Substitutions in a nanobody designed against a Heyndrickxia SLAP domain-containing protein

The starting design was a nanobody that could not be placed with confidence on its target, a SLAP domain-containing protein from Heyndrickxia. Every structure and binding outcome described here was computed rather than measured.

Target sequence: MQNLQFERAWDKTISEKDRERINNVFLKTNSSTNRGIQFTPLWQAVNHKSELLVTTLIQNFSEQTLIFNNRKLLYFKNNKLIAEHIFSIPNLLVERNTSIPWTFIFPVNSVLQQADLLNGYIEMDEKNN

Starting nanobody: QVQLVESGGGLVQPGGSLRLSCAASGFDLEFFELYWVRQAPGKGPEWLSHMSYDGNTIKYTDSVKGRFTISRDNAKNTLYLQMNSLKPDDTAVYYCVAEVYYFPDKQYWGQGTQVTVSS

In silico complex, binder last:
């Protein structure tokens, strides 16, 4: 059974509407037979600094705690690599059977094209497993 | 409800200093991306300074780097901009902005405070 958790800043700032959107995505995926680590898409945007913001539900279906220490994440659309970046987030621990929403910010220099950036998905680079 | 209120603006001579304050109510500043933005007459907005919600990143635009300092007091729920070596070109309305980092269309803006630098 998966648990939905919100990091402290998320919990303090999220609107009721967005909390419900995330909960609905969680419920659709909670009883899945999925394995390992999944990054279920929530939404994406480009901010005023031209950074790509990828908001995802991080779902840990494994028996091990997921940490982000020098972890390479890849952003794809239609099997095309759009961005990649190395993330170290010491305060983000995703325990076994836990889902947590998170926004990964891809700096402008990590984005490989100028247009068609939305509706993609994240994968973790498996070299670090 | 959610509100940001700037204060500390005014008339100052070139070379002078001012400290702007931005008091937040209805939410805690420490969970937001924070900015100072100014708008001079007839010009578009200029984003001067940024402080990340976790406090680990502070950035300035080149026009103010070395002269302006962004800071925050979480106990008072207040953002500050220390402005030194003021120039006539710094004359503008100054706004504080709080942004929800995971949803970039959700920004809260103060009403602005006028800063006028003239002899």
């Amino acid at each position: 059974m998966q648990n939905l958790q919100f990091e402290r800043a998320w919990d303090k700032t999220i609107s009721e509407k967005d909390r419900e959107r995330i909960n609905n995505v969680f419920l659709k995926t909670n009883s899945s037979t999925n394995r390992g680590i999944q990054f279920t898409p929530l939404w994406q945007a480009v901010n005023h600094k031209s950074e790509l913001l990828v908001t995802t539900l991080i779902q840990n279906f494994s028996e091990q705690t997921l940490i982000f220490n020098n972890r390479k994440l890849l952003y794809f659309k239609n099997n095309k690599l759009i961005a990649e970046h190395i993330f170290s987030i010491p305060n983000l621990l995703v325990e076994r059977n836990t889902s947590i929403p998170w926004t990964f910010i891809f700096p402008v220099n990590s984005v490989l094209q100028q247009a068609d950036l939305l509706n993609g998905y994240i994968e973790m680079d498996e070299k670090n497993n | 409800q959610v509100q940001l209120v700037e204060s500390g603006g005014g008339l100052v001579q070139p070379g002078g200093s001012l400290r702007l304050s931005c008091a937040a109510s209805g939410f805690d500043l420490e969970f937001f991306e924070l900015y100072w933005v100014r708008q001079a007459p007839g010009k578009g907005p200029e984003w001067l300074s940024h402080m990340s919600y976790d406090g680990n990143t502070i950035k300035y635009t080149d026009s103010v780097k070395g002269r302006f300092t962004i800071s925050r007091d979480n106990a008072k729920n207040t953002l500050y901009l220390q402005m030194n070596s003021l120039k006539p070109d710094d004359t503008a309305v100054y706004y504080c902005v709080a942004e929800v980092y995971y949803f970039p269309d959700k920004q809260y803006w103060g009403q602005g405070t006028q800063v006028t630098v003239s002899s």

Residues are numbered sequentially along each chain, without an antibody scheme. All substitutions were made in the nanobody, each time on the best design so far, called the running best.

1. Y102S, in CDR3, yielded a binder predicted to grip the target less firmly than the starting design. Neither had a reliable pose, so contacts could not explain the cost of losing the aromatic ring.

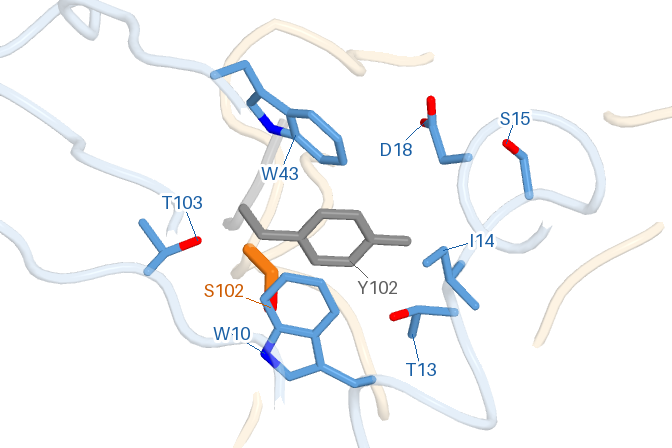
Y102S near target W10, T13 and W43, with the old side chain gray, the new one orange and target residues blue. Dashes in these pictures mark polar contacts in a single prediction; only those that persist from model to model count as bonds in the text.

2. With E30S and F31L in CDR1 and Y101L and F103I in CDR3, predicted engagement was worse than for the starting design. An acid was removed and three aromatics became aliphatic, but the placement stayed uncertain and offered no explanation.

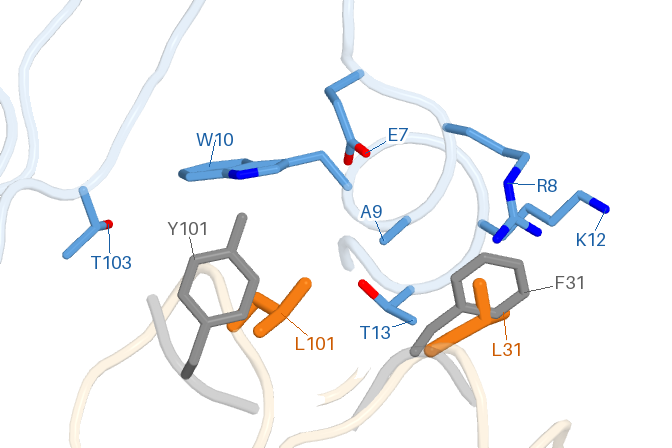
F31L and Y101L near target A9, W10, T13 and T103.

3. L29I, F31Y, Y102H and D105Y were modeled together and appeared to enhance binding. A defined pose emerged, with binder Y31 against helical target residues A9, K12 and T13. Binder H102 rested on target W10 and T13, hydrogen-bonding to the latter, while binder Y105 covered target strand residues A45, N47 and L53. That partly nonpolar patch plausibly suited a ring better than aspartate, although no substitution could be credited alone. Binder I29 made no consistent contact. All four were carried forward.

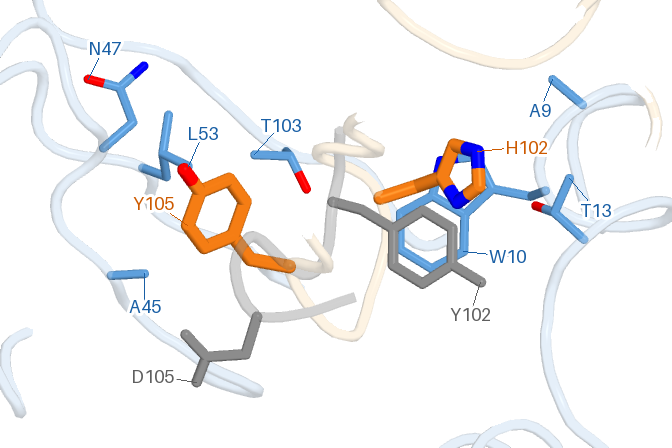
Y102H and D105Y near target W10, T13, A45, N47 and L53.

4. The combination of Y31R, Y101L, F103R and Q107Y was predicted to be highly detrimental relative to the running best. The defined pose vanished. Binder F103 had lain against target W10, D18 and W43, and burying arginine there may have been costly despite the nearby acid, though its effect was not isolated.

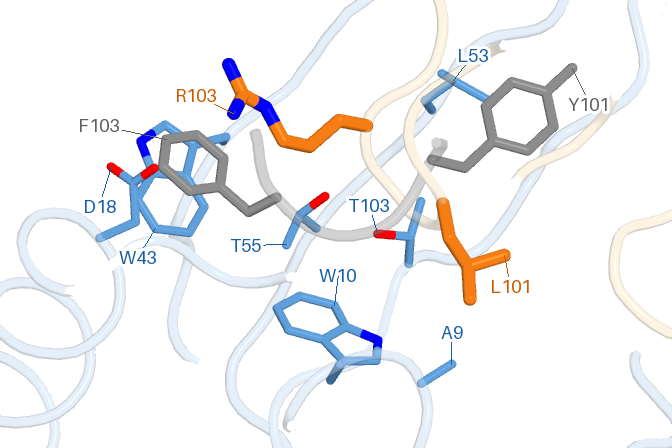
F103R and Y101L, overlaid on the earlier design's pose, near target W10, D18, W43 and L53.

5. For the Y31R, F32N, E99Q and Y105F variant, predicted binding strength shrank sharply. No reliable placement remained. Binder Y31 and F32 had both touched target T13, and binder E99 had hydrogen-bonded to target H48, so lost aromatic packing or a weakened polar contact may have contributed.

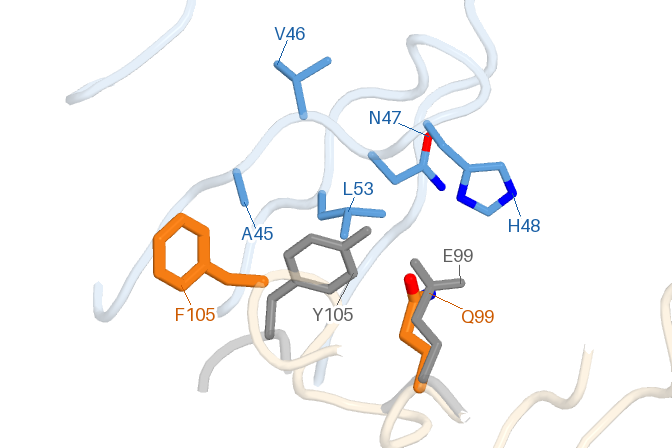
Y105F and E99Q, overlaid on the earlier design's pose, near target A45, N47, H48 and L53.

6. The Q107E variant's predicted binding underperformed the running best. Binder Q107, in CDR3, had only grazed target H48, yet introducing a negative charge left the pose uncertain. So marginal a contact did not explain the loss.

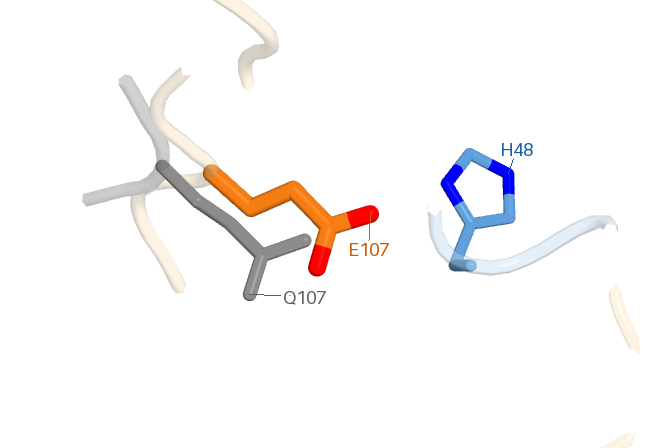
Q107E beside target H48.

7. Y31W, Y35Q, Y53F and H102G yielded a binder expected to grip far less firmly than the running best. It could not be positioned reliably. Glycine could reproduce neither the histidine's packing on target W10 nor a side-chain hydrogen bond to target T13. The CDR1 changes may also have mattered, whereas binder Y53, in CDR2, had only brushed target E7 and A9.

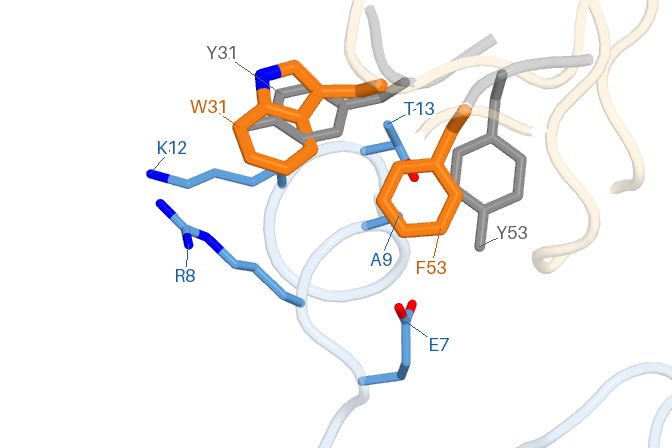
Y31W and Y53F near target E7, A9, K12 and T13.

8. With Y101T, F103M, P104R and Y105S in place, the target was predicted to be engaged worse than by the running best. The pose became uncertain. CDR3 lost three aromatic rings and a proline that had rested on target D18, which probably reduced both its packing surface and its rigidity.

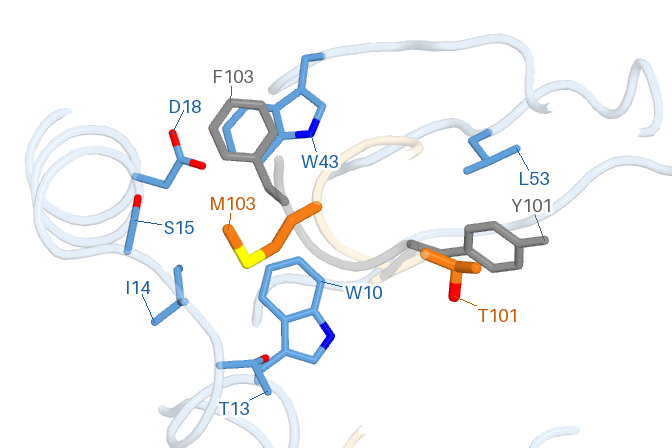
Y101T and F103M near target W10, D18, W43 and L53.

9. Y101L was modeled alone and appeared to leave binding essentially unaffected. Leucine gave up the tyrosine's hydrogen bond to target N47 and packing on target L53, but kept the backbone hydrogen bond to target T103 and contact with target I105. Elsewhere, binder Y31 reached target R8 and binder Q107 hydrogen-bonded to target H48, perhaps compensating. The running best retained tyrosine.

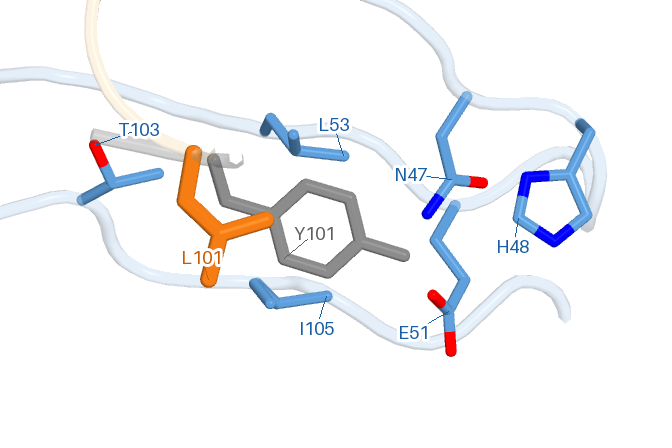
Y101L near target N47, L53, T103 and I105.

10. Together, Y31R, F32S, P104I and Y105W were predicted to be strongly detrimental to binding. No dependable pose survived. Possible causes included removing two rings from target T13, loosening CDR3 and forcing a larger ring against target A45, N47 and L53.

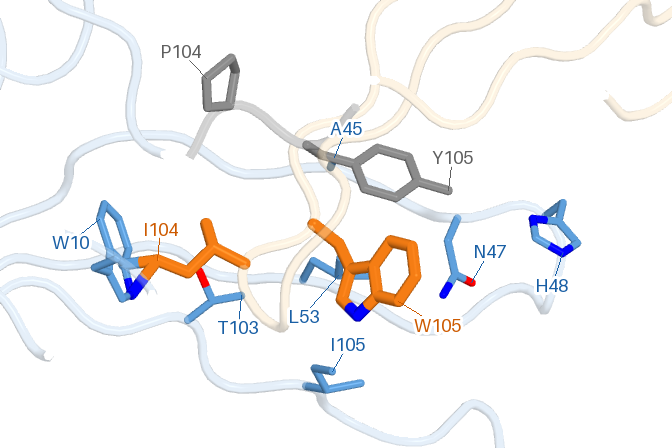
Y105W and P104I near target W10, A45, N47 and L53.

11. For the Y31Q, E99G, F103L and Y105M variant, computed binding strength fell steeply. The substitutions altered side chains facing the target's helix, strands and H48 loop at once. With no clear pose remaining, their contributions could not be separated.

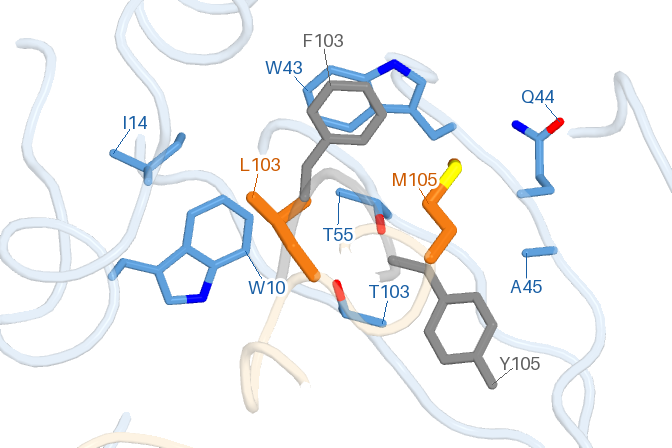
F103L and Y105M near target W10, W43 and A45.

12. The F103G variant's predicted binding far outperformed the running best. Phenylalanine had pressed against target W10, D18 and W43, whereas glycine only skimmed target W10, W43, T55 and T103. Binder Y35 gained contact with target K49, and binder H102 with target A9. Removing the ring may have relieved crowding, or glycine's backbone freedom may have let CDR3 settle better. This variant became the running best.

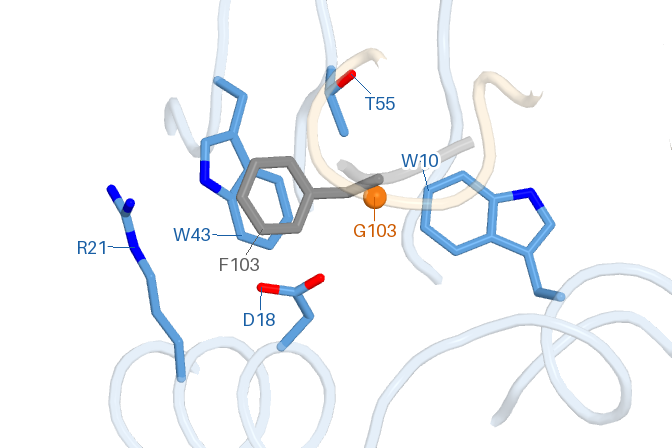
F103G near target W10, D18, W43 and T55.

13. Y31V, Y35Q, H102Y and G103V yielded a binder predicted to hold the target much less firmly than the running best. Its placement was unresolved. Larger residues at binder positions 102 and 103 may have crowded target W10, while CDR1 simultaneously lost two contacting rings.

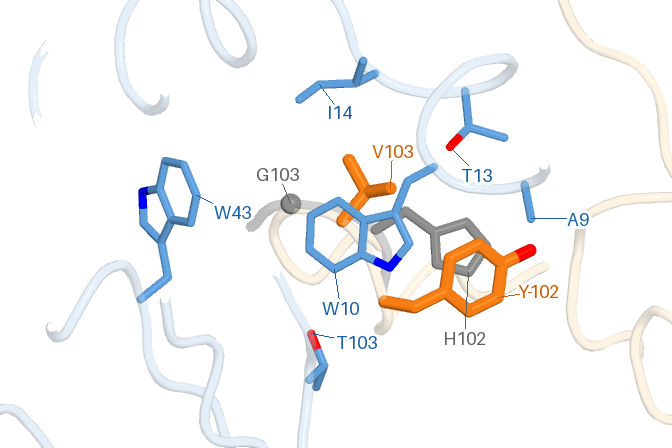
H102Y and G103V near target A9, W10, T13 and W43.

14. With Y31K, F32S, Y35W and Y101D in place, modeled engagement was far worse than for the running best. No convincing pose was found. Aspartate would be a poor partner for nonpolar target L53 and I105, which binder Y101 had covered, but the CDR1 changes could equally have been responsible.

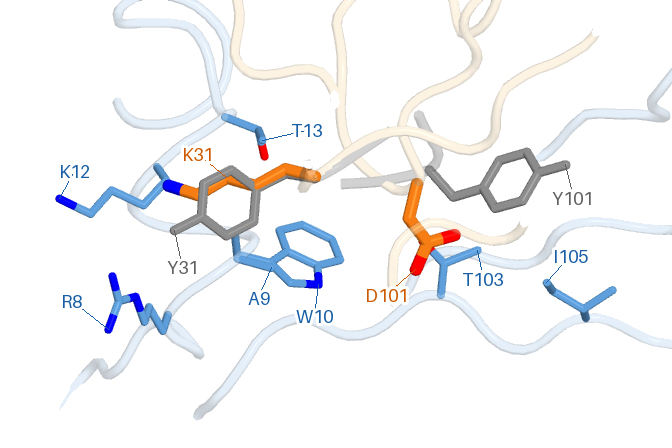
Y101D and Y31K, overlaid on the earlier design's pose, near target K12, T13, T103 and I105.

15. Y31F was modeled next and appeared to leave binding about the same. Phenylalanine, the starting residue, kept the contacts with target A9, K12 and T13 and added target R8. This suggested that the ring sufficed against the helix without its hydroxyl. The running best kept Y31.

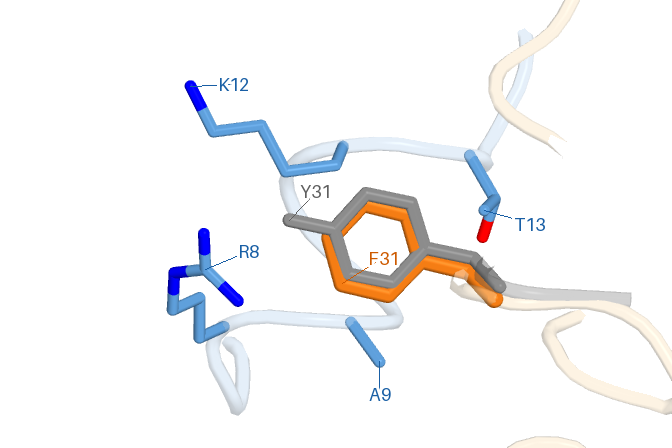
Y31F near target R8, A9, K12 and T13.

16. Y35T, in CDR1, was predicted to be detrimental relative to the running best. Threonine still touched target H48 but no longer target K49, presumably for lack of reach. Binder framework residue W47 shifted from target H48 to K49, and binder F32 left target T13. New contacts from binder Y53, a hydrogen bond to target E7 and packing on target A9, apparently did not compensate.

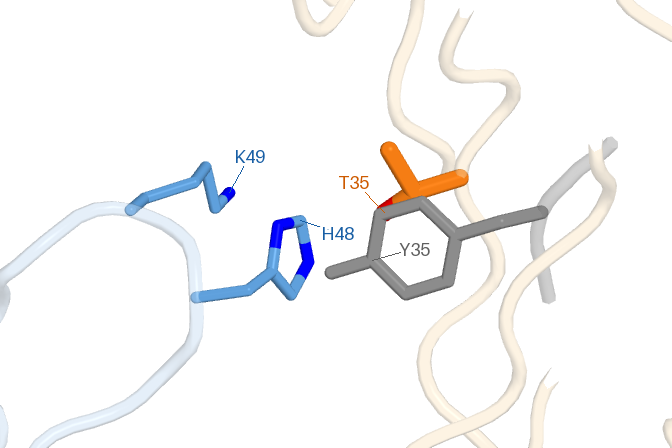
Y35T beside target H48 and K49.

17. For the F32Y, N56S, V100N and Q107A variant, predicted binding strength shrank. Binder positions 32 and 100 went from packing against target T13 to merely grazing it, and binder H102 lost its hydrogen bond to that threonine. More polar side chains may have loosened this cluster, although binder Y53 gained contact with target A9. Binder positions 56 and 107 had little or no contact before or after.

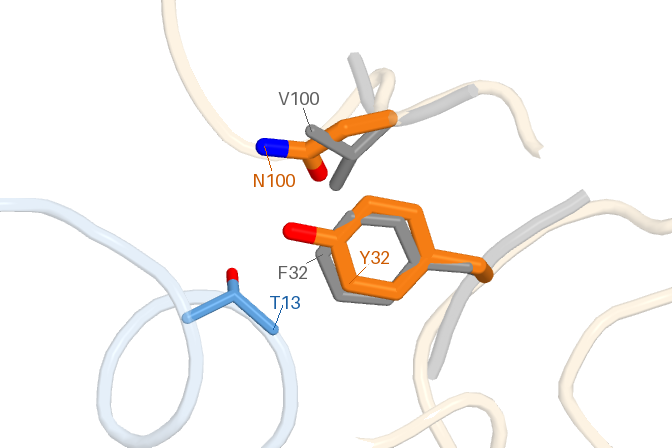
F32Y and V100N beside target T13.

18. The G103L variant's predicted binding greatly underperformed the running best. Leucine lay against target W10 and W43, binder H102 gained a backbone hydrogen bond to target T103, and binder P104 reached target L53. However, binder Y101 lost its hold on target N47 and L53, and binder Y35 lost target K49. As with phenylalanine, bulk here seemed to buy local contact at the expense of the overall fit.

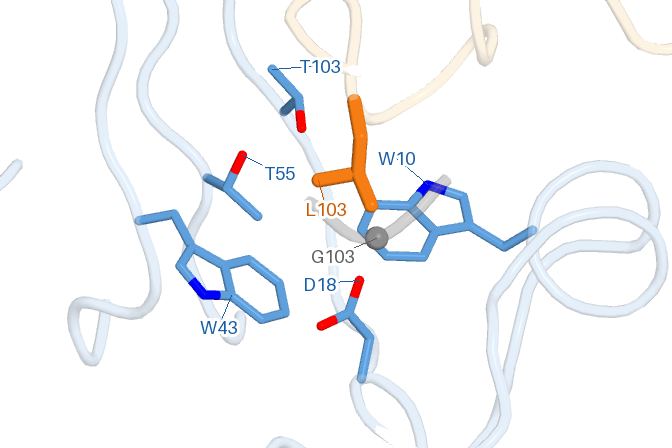
G103L, with the old binder overlaid on the new pose, near target W10, W43 and T103.

The best design overall was variant 12, carrying L29I, F31Y, Y102H, F103G and D105Y. It was predicted to bind far better than the starting design, with moderate confidence in its interface.

Final nanobody: QVQLVESGGGLVQPGGSLRLSCAASGFDIEYFELYWVRQAPGKGPEWLSHMSYDGNTIKYTDSVKGRFTISRDNAKNTLYLQMNSLKPDDTAVYYCVAEVYHGPYKQYWGQGTQVTVSS

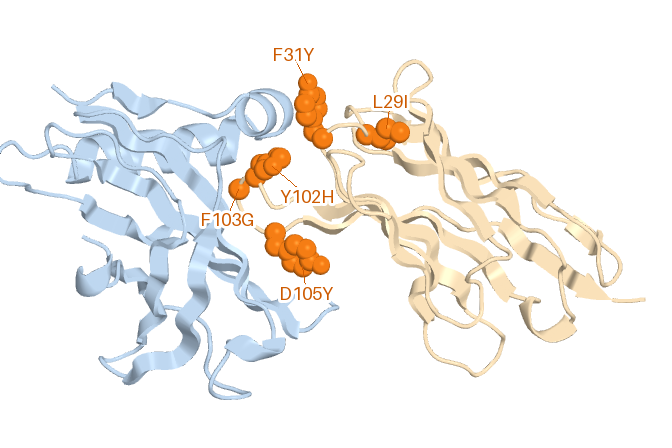
The whole final complex, with the target pale blue, the binder pale orange and side chains that differ from the start as orange spheres.

The predictions favored an interface led by CDR3 and supported by CDR1. Against the target helix around T13, they favored tyrosine or phenylalanine at binder position 31, alongside nonpolar F32 and V100 and hydrogen-bonding H102, although the last three were not varied singly in the bound pose. The target strands were covered by binder Y105 and a large hydrophobic residue at position 101, where tyrosine and leucine both kept the backbone bond to target T103. At the target's H48 and K49 loop, binder Y35 was preferred to threonine and was accompanied by binder W47 and E99. Binder P104 rested on target D18 and W43, and binder K106 formed a salt bridge with target D18.

The clearest predicted preference was for glycine at binder position 103, facing target W10 and W43. The predictions argued against bulk there, against glutamate at binder position 107, and against combinations that traded several contacting residues for polar or charged ones.